Computed effects of mutations in a minibinder against hypoxia-inducible factor-proline dioxygenase

The target, a hypoxia-inducible factor-proline dioxygenase, has the sequence: MVACYPGNGMGYVRHVDNPHGDGRCVTCIYYLNRQWDSKVHGGILQIYPEGRPVVANIDPIFDRLLLFWSDRRNPHEVKPAYATRFAITVWYFDAKERAEAKGKHQLASAQKGASPPGTQANSPT
The starting minibinder, 85 residues long, has the sequence: QLLRLPDEIVRRIRSRNFDGEEYDVETADGRTVPVRFIRVDPDDPDSAVLVVIDFSPVTGGRTLRSLVMAELPDGSLEVRLTYAR

Co-folded model of the target and the binder:
């Protein structure tokens, strides 16, 4: 997935990528932003590791690969960005959990659509 | 590029003394990449950590072509990147 923050002060609120067992186990983010200065451009990824009072601050600088567990261990947010911010997000899947998630989806499809599941747009973080 | 976490770095993560500390990790093609680790759960030394890898010293600013990941038999995570010259 490729995401772009246009630099108008948009960010992304604190979230967990896979809070409910959809099969994603590792979030991988590759940053594409040359000459990024977070003091001026913002756009820092803040990660709130479970069980820690500390906040990890990750600048979205060029050629940086960020890896973290996709589940509830790593709530995170993107602070407002004041320059165009690009990233590529890739998820590593656990085969067992993914197969289980597909089984649940097939059952839900057979019962048919009391409410449409929203496709969760995971902004690159 | 192929990155594997050496056993010594895994043990240091378990010790909890190196939160935010940067380590030089060797890629499969013999280059050195700085890696920073942030412990997710201080009460569980086997908890997952945040891994930050800066490839700029080894890529020279080349454009990414592919990103591939695999879990190795020893439990480490292999990340393979290819890019245009």
């Amino acid at each position: 997935m490729v995401a772009c923050y246009p630099g108008n002060g948009m960010g992304y609120v604190r979230h967990v990528d896979n809070p409910h067992g959809d099969g994603r186990c590792v979030t991988c983010i590759y940053y594409l932003n040359r000459q990024w200065d977070s003091k001026v451009h913002g756009g820092i990824l803040q990660i709130y590791p479970e069980g820690r009072p500390v906040v990890a601050n990750i600048d979205p600088i060029f050629d940086r690969l960020l890896l973290f567990w996709s589940d509830r261990r790593n709530p995170h947010e993107v602070k407002p960005a004041y320059a165009t911010r690009f990233a590529i997000t890739v998820w590593y899947f656990d085969a067992k959990e993914r197969a289980e998630a597909k089984g649940k989806h097939q059952l839900a499809s057979a019962q048919k659509g009391a409410s449409p599941p929203g496709t969760q747009a995971n902004s690159p973080t | 590029q192929l990155l594997r976490l050496p056993d010594e770095i895994v043990r240091r993560i378990r010790s909890r003394n190196f939160d935010g500390e940067e380590y030089d990790v060797e890629t499969a093609d013999g280059r050195t990449v700085p890696v920073r680790f942030i412990r997710v759960d201080p009460d569980d030394p086997d908890s997952a950590v945040l891994v930050v890898i800066d490839f700029s010293p080894v890529t020279g600013g080349r454009t990414l072509r592919s990103l591939v990941m695999a879990e190795l038999p020893d439990g480490s995570l292999e990340v393979r990147l290819t890019y245009a010259r």

The target is an enzyme that hydroxylates prolines in hypoxia-inducible factor. The site considered here is mostly β-strand. It combines nonpolar and aromatic residues (V26, C28, Y30, I47, I58, L65, L66, L67, F68, W69, V90, Y92) with charged ones (R34, R52, D63, R64, R73). The structures and binding effects described below are all calculated, not measured, and whether any of these designs binds in reality is unknown. Each variant is compared with the template, meaning the best design so far. For the starting design the model does not settle on a way of docking, so its contacts cannot be assigned.

The first variant carries R39Y, L77I and L81I. R39 lies in strand 3 of the binder, and L77 and L81 lie in strand 6. Predicted binding is essentially unchanged, and the template stays as it is. The variant has no reliable docked arrangement either, so contacts cannot explain the result. L77I and L81I keep the side chains nonpolar and similar in size, which may be why they do little.

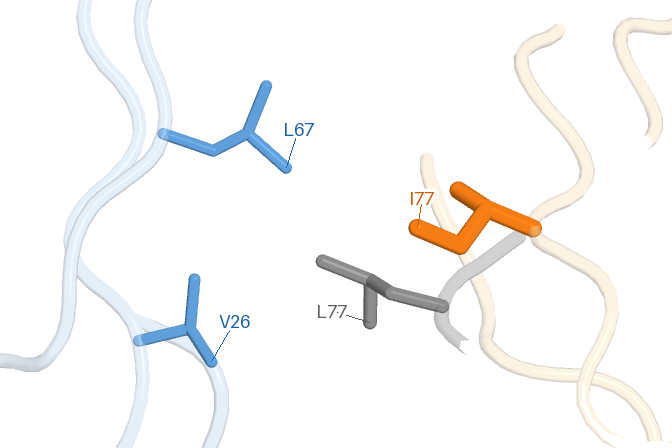
Close-up of binder mutation L77I, with the old side chain in gray, the new one in orange and target residues V26 and L67 in blue. Here and below, any dashes link polar atoms that lie close in one sampled model; some don't hold up in repeat predictions, and the text doesn't count them.

The next variant combines D54W in strand 4, F55N in the loop that follows, and V79L in strand 6. What D54, F55 and V79 touch in the template is not defined. The variant is predicted to bind more weakly, and the template is kept. No trustworthy contacts emerge. One possible factor is that D54W removes a negative charge facing a site that contains several arginines.

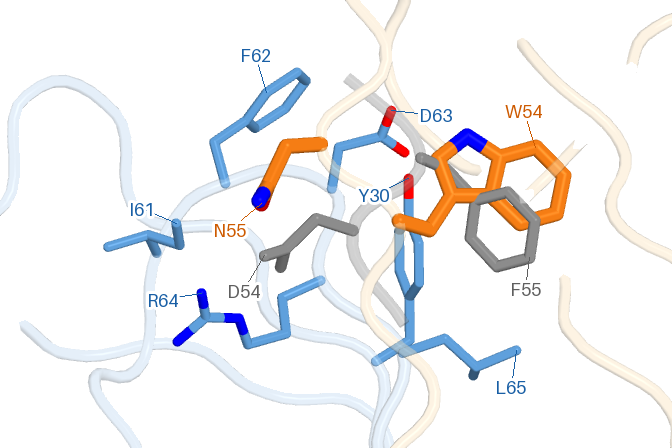
Close-up of binder mutations F55N and D54W, with target residues Y30, I61, F62, D63, R64 and L65.

Another variant has I38K in strand 3, P42F in a loop and E71P in strand 5, again with no assignable contacts beforehand. The calculation disfavors it, and none of the three mutations is carried forward. The docking remains unresolved. Lysine at 38 adds positive charge toward a site already rich in arginine, which may contribute, but the three effects cannot be separated.

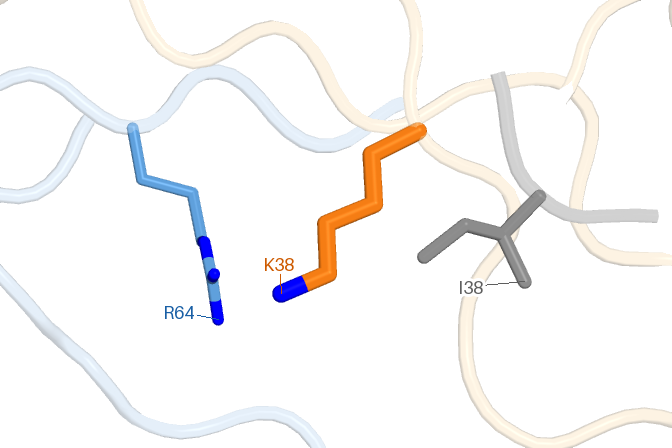
Close-up of binder mutation I38K, with the old binder laid onto the new pose and target residue R64 drawn.

R39Y returns in a variant with F55K and E71Y, replacing residues in strand 3, a loop and strand 5. The template still offers no defined contacts for them. The combination is predicted to be harmful, and the template stands. Since R39Y was also present in the first, neutral variant, the loss more likely comes from F55K, E71Y or the combination. The contacts do not say which.

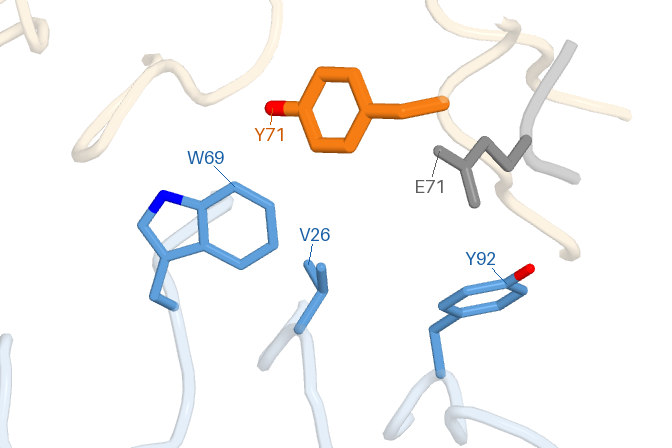
Close-up of binder mutation E71Y, with target residues V26, W69 and Y92.

The following variant joins F18T and E21L, both in loops, with I38Y in strand 3. The original residues have no defined partners. This variant is predicted to bind more tightly, and T18, L21 and Y38 enter the template. A docked arrangement can now be read: Y38 rests against target A56, while T18 and L21 make no steady contact. Tyrosine may suit position 38 by offering a broad aromatic surface, though the gain belongs to the three mutations together.

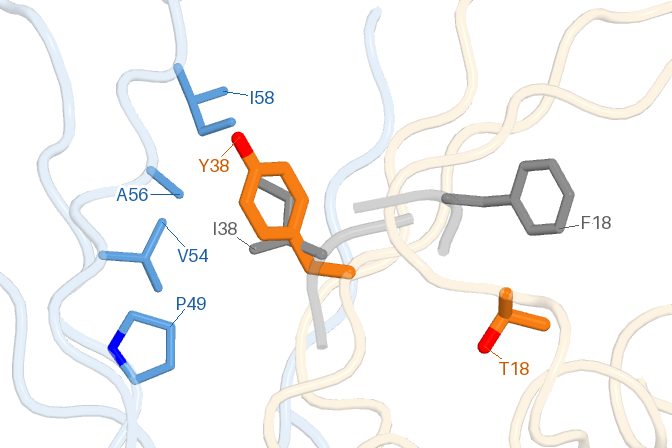
Close-up of binder mutations I38Y and F18T, with target residues P49, V54, A56 and I58.

With contacts now visible, R36L, D41E and E71K can be placed. R36, in strand 3, sits near target R64, a pairing of like charges. D41, in a loop, comes only marginally near target R52, and E71, in strand 5, is similarly peripheral to target Y92. Predicted binding is greatly reduced, and the template is retained. The defined docking is lost. The contacts do not explain this, since removing a positive charge beside R64 might have been expected to help.

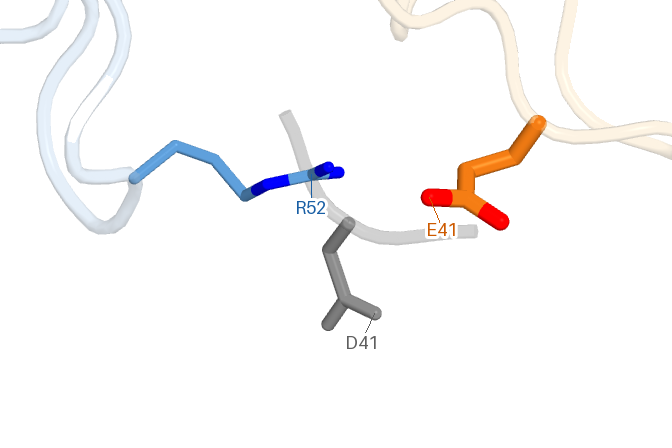
Close-up of binder mutation D41E, with the variant laid onto the template's pose and target residue R52 drawn.

I53L and G61A come next. In strand 4, I53 pairs backbone to backbone with target L65 and also packs against it; in a loop, the backbone of G61 hydrogen-bonds to target R34. The pair is disfavored by the calculation, so I53 and G61 remain. The interface is no longer resolved. Both replacements are nonpolar, so a subtle mismatch of shape or size is the likelier cause, but which residue matters more is open.

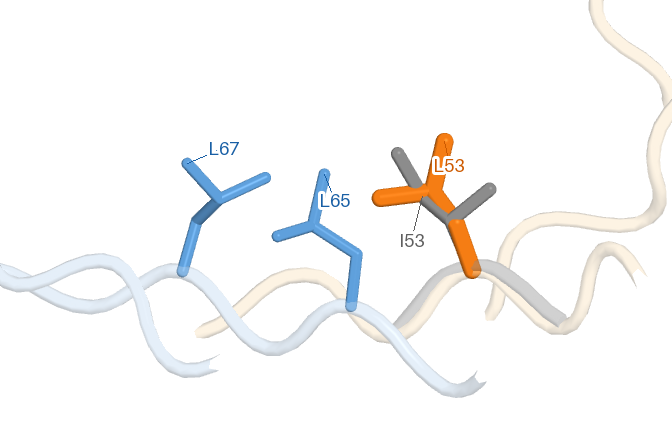
Close-up of binder mutation I53L, with target residues L65 and L67.

A variant with L50Q, V52T and R62W alters two strand 4 residues and one loop residue. L50 packs against target I47, I58, L66 and F68, V52 packs against target R64, and R62 makes only slight contact with target R34 and F62. The variant is predicted to bind far more weakly, and the template does not change. The docked arrangement disappears. The polar glutamine is probably a poor match for the nonpolar surroundings of position 50, although the other two mutations may add to the loss.

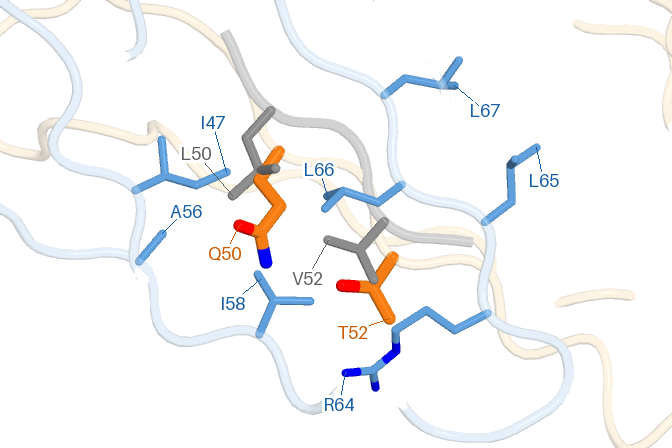
Close-up of binder mutations L50Q and V52T, with the variant laid onto the template's pose and target residues I47, A56, I58, R64, L65, L66 and L67.

R39E and Y83L change residues in strands 3 and 6. R39 has a marginal contact with target R52, and Y83 has no steady contact. Together the mutations are predicted to be harmless, giving about the same binding, and the template is kept. E39 makes only a marginal contact with target V55, and L83 makes none. So little is touched before or after that a small effect is unsurprising.

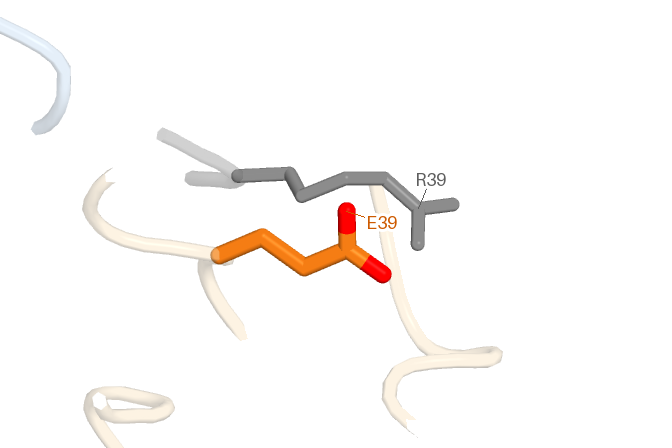
Close-up of binder mutation R39E, with no target residue near enough to be drawn.

E8V in strand 1 is then tested with L50I in strand 4. E8 touches nothing steadily, while L50 has the nonpolar packing described above. This variant is strongly favored by the calculation, and V8 and I50 join the template. I50 packs against target I47, P49 and F68. Elsewhere, the backbone of D19 gains hydrogen bonds to target W69 and R73, and L21 packs against W69, while M69 loses its packing on target L67. Isoleucine keeps position 50 nonpolar with a different shape, which may suit the site; V8 still has no contact, but its share is not isolated.

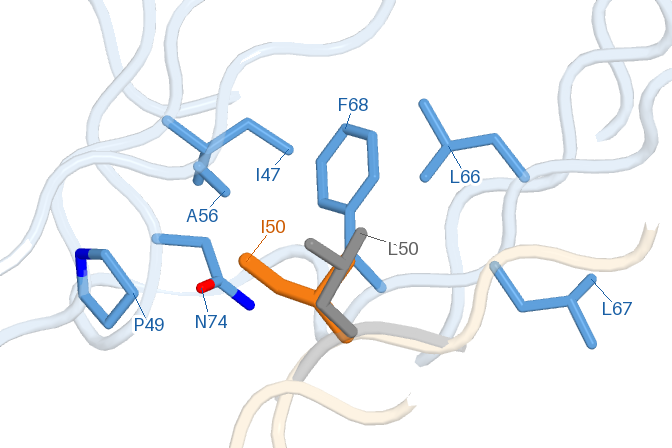
Close-up of binder mutation L50I, with target residues I47, P49, A56, L66, L67, F68 and N74.

D19H, L21M and I53P follow. The D19 backbone bonds to target W69 and R73, L21 packs against target V26, F68 and W69, and I53 pairs with and packs against target L65. Predicted binding is reduced, leaving the template as before. The binder shifts: V40 now packs against target P49 and D46 forms a salt bridge with target R73, but V49 loses its contacts with P49 and W69. H19 has no steady contact, M21 still packs well, and P53 keeps only a backbone hydrogen bond to target R64. Proline is generally a poor strand-pairing residue, a likely part of the loss.

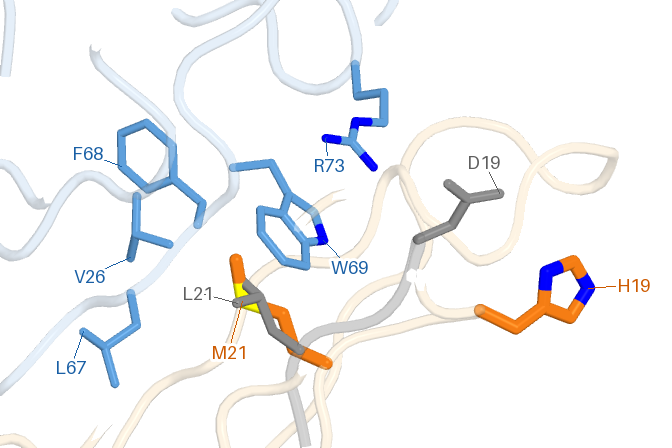
Close-up of binder mutations L21M and D19H, with target residues V26, L67, F68, W69 and R73.

R4L, in a loop, is paired with V49L in strand 4. R4 has no steady contact. V49 packs against target P49 and W69, pairs backbone to backbone with W69, and hydrogen-bonds through its backbone to target N74. The variant is predicted to bind more weakly, and neither mutation is kept. L49 is left with only slight contacts, and hydrogen bonds from D19 and E71 are lost as well. The missing backbone pairing fits the weaker prediction, but does not show that leucine itself is at fault.

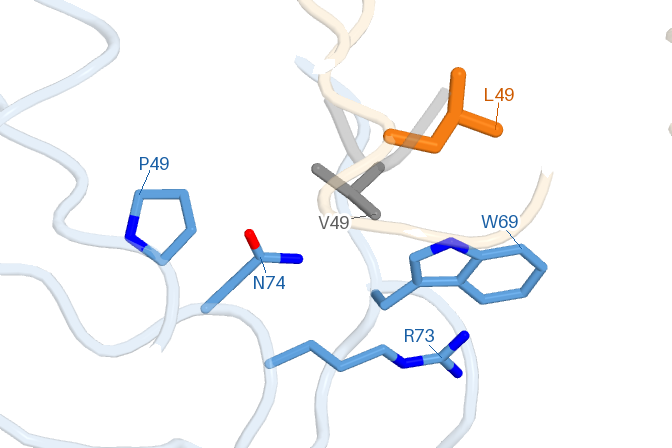
Close-up of binder mutation V49L, with target residues P49, W69, R73 and N74.

The next combination is I50L, R62P and E71K. I50 packs against target I47, P49 and F68; R62 is marginal to target R34 and F62; E71 hydrogen-bonds to and packs against target Y92. The calculation disfavors the change, and I50, R62 and E71 stay. L50 keeps I47 and F68 but not P49, P62 makes slight contact with target F62 and D63, and K71 is only near target D94. New packing by V52, M69 and L77 accompanies the loss of contacts from D19 and from L21 to W69. Losing the E71 hydrogen bond is one plausible cost among several.

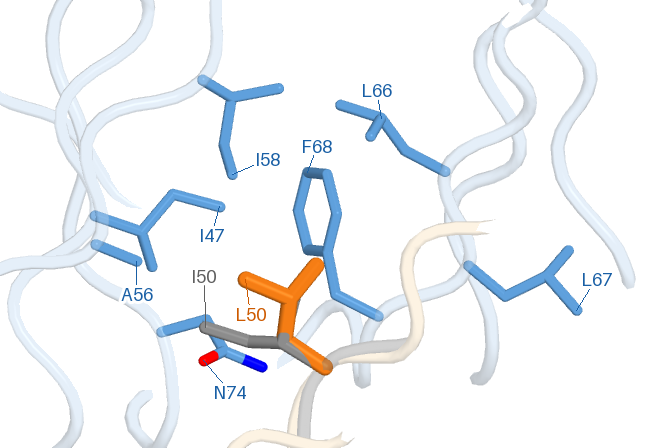
Close-up of binder mutation I50L, with target residues I47, A56, I58, L66, L67, F68 and N74.

I53W, F55D and M69I alter strand 4, the loop after it and strand 5. I53 pairs with and packs against target L65, F55 pairs with target D63 while packing against D63 and L65, and M69 packs against target C28 and V90. The combination is predicted to be very harmful, and the template is unchanged. No dependable docking remains. F55D would bring a negative charge close to the negative D63, a likely contributor, though the three mutations are not separated.

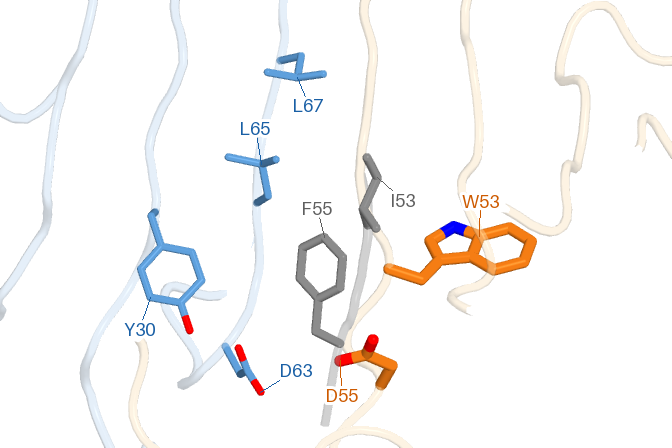
Close-up of binder mutations I53W and F55D, with the variant laid onto the template's pose and target residues Y30, D63, L65 and L67.

V49L is tried again, now with Y23A in a loop and F37Y in strand 3. Y23 packs against target L67, F37 has no steady contact, and V49 has the packing and backbone bonds already described. The variant is predicted to bind far more tightly, and A23, Y37 and L49 enter the template. L49 retains those contacts and adds packing on target R73. T63 gains a hydrogen bond to target R34, M69 packs on Y92 and L77 on V26, while D19 loses its bond to R73 and A23 makes no steady contact. The larger leucine may pack more fully when the backbone pairing is preserved, but credit is shared by all three mutations.

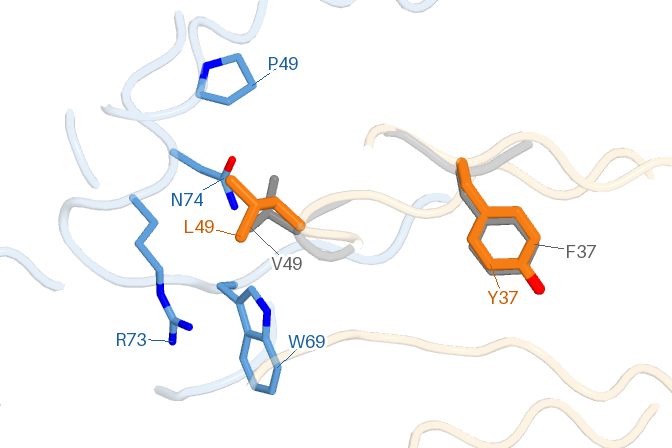
Close-up of binder mutations V49L and F37Y, with target residues P49, W69, R73 and N74.

R36A, D41S and L64I alter strand 3 and two loops. R36 is near the like-charged target R64, D41 has a marginal contact with target R52, and L64 packs against target Y30. Predicted binding falls sharply, and the template is retained. S41 gains a hydrogen bond to R52 and I64 still packs on Y30, but A36 touches nothing steadily. The pose shifts, with L21 losing F68 and W69 and the backbone of R39 losing its bond to R52. Those losses fit the weaker prediction, but which mutation causes them is unclear.

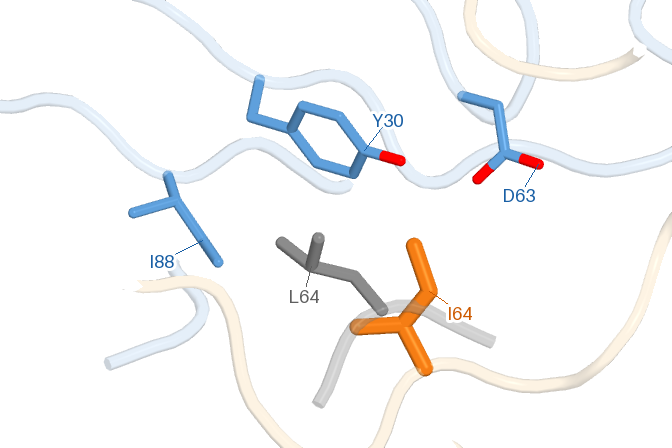
Close-up of binder mutation L64I, with target residues Y30, D63 and I88.

The best design overall is therefore the template carrying E8V, F18T, E21L, Y23A, F37Y, I38Y, V49L and L50I. It is predicted to bind far more tightly than the starting design, and its modelled interface is well defined.
The final sequence is: QLLRLPDVIVRRIRSRNTDGLEADVETADGRTVPVRYYRVDPDDPDSALIVVIDFSPVTGGRTLRSLVMAELPDGSLEVRLTYAR

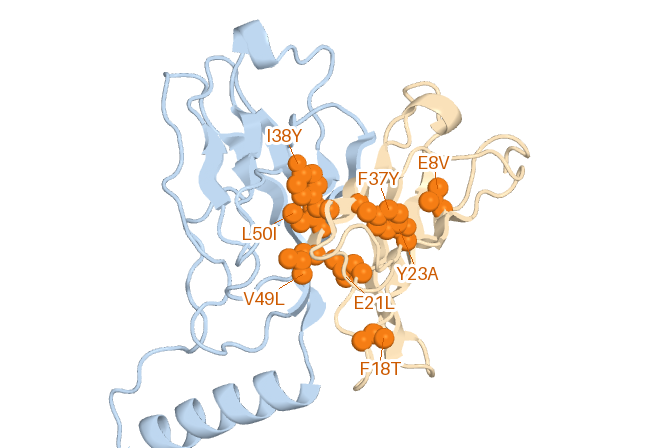
The whole final complex, with the target in pale blue, the binder in pale orange and the side chains that differ from the starting design as orange spheres.

For this target, the predictions favor a binder whose strand 4 pairs with the target's edge from D63 to W69. Positions 49, 51 and 53 supply that pairing and call for nonpolar side chains; at 53, leucine, proline and tryptophan all appear in weaker variants, so isoleucine is the safest choice. Position 50 favors isoleucine over leucine and seems to tolerate glutamine poorly. Leucine at 49 appears in both a weaker and a much stronger variant, so its value depends on its companions. Position 55 favors phenylalanine, with asparagine, lysine and aspartate all in disfavored combinations. D54, which forms a salt bridge with target R64, and E71, which hydrogen-bonds to target Y92, are best kept. L21 and M69 add nonpolar packing, and tyrosine at 38 is favored where lysine is not. Position 39 looks permissive, as its side chain matters little in the neutral variants. R36 and D41 deserve caution: both times they were changed together, predicted binding fell greatly, for reasons the contacts do not settle. The main things to avoid are polar groups in the nonpolar patch, negative charge beside D63 and anything that disrupts the strand pairing.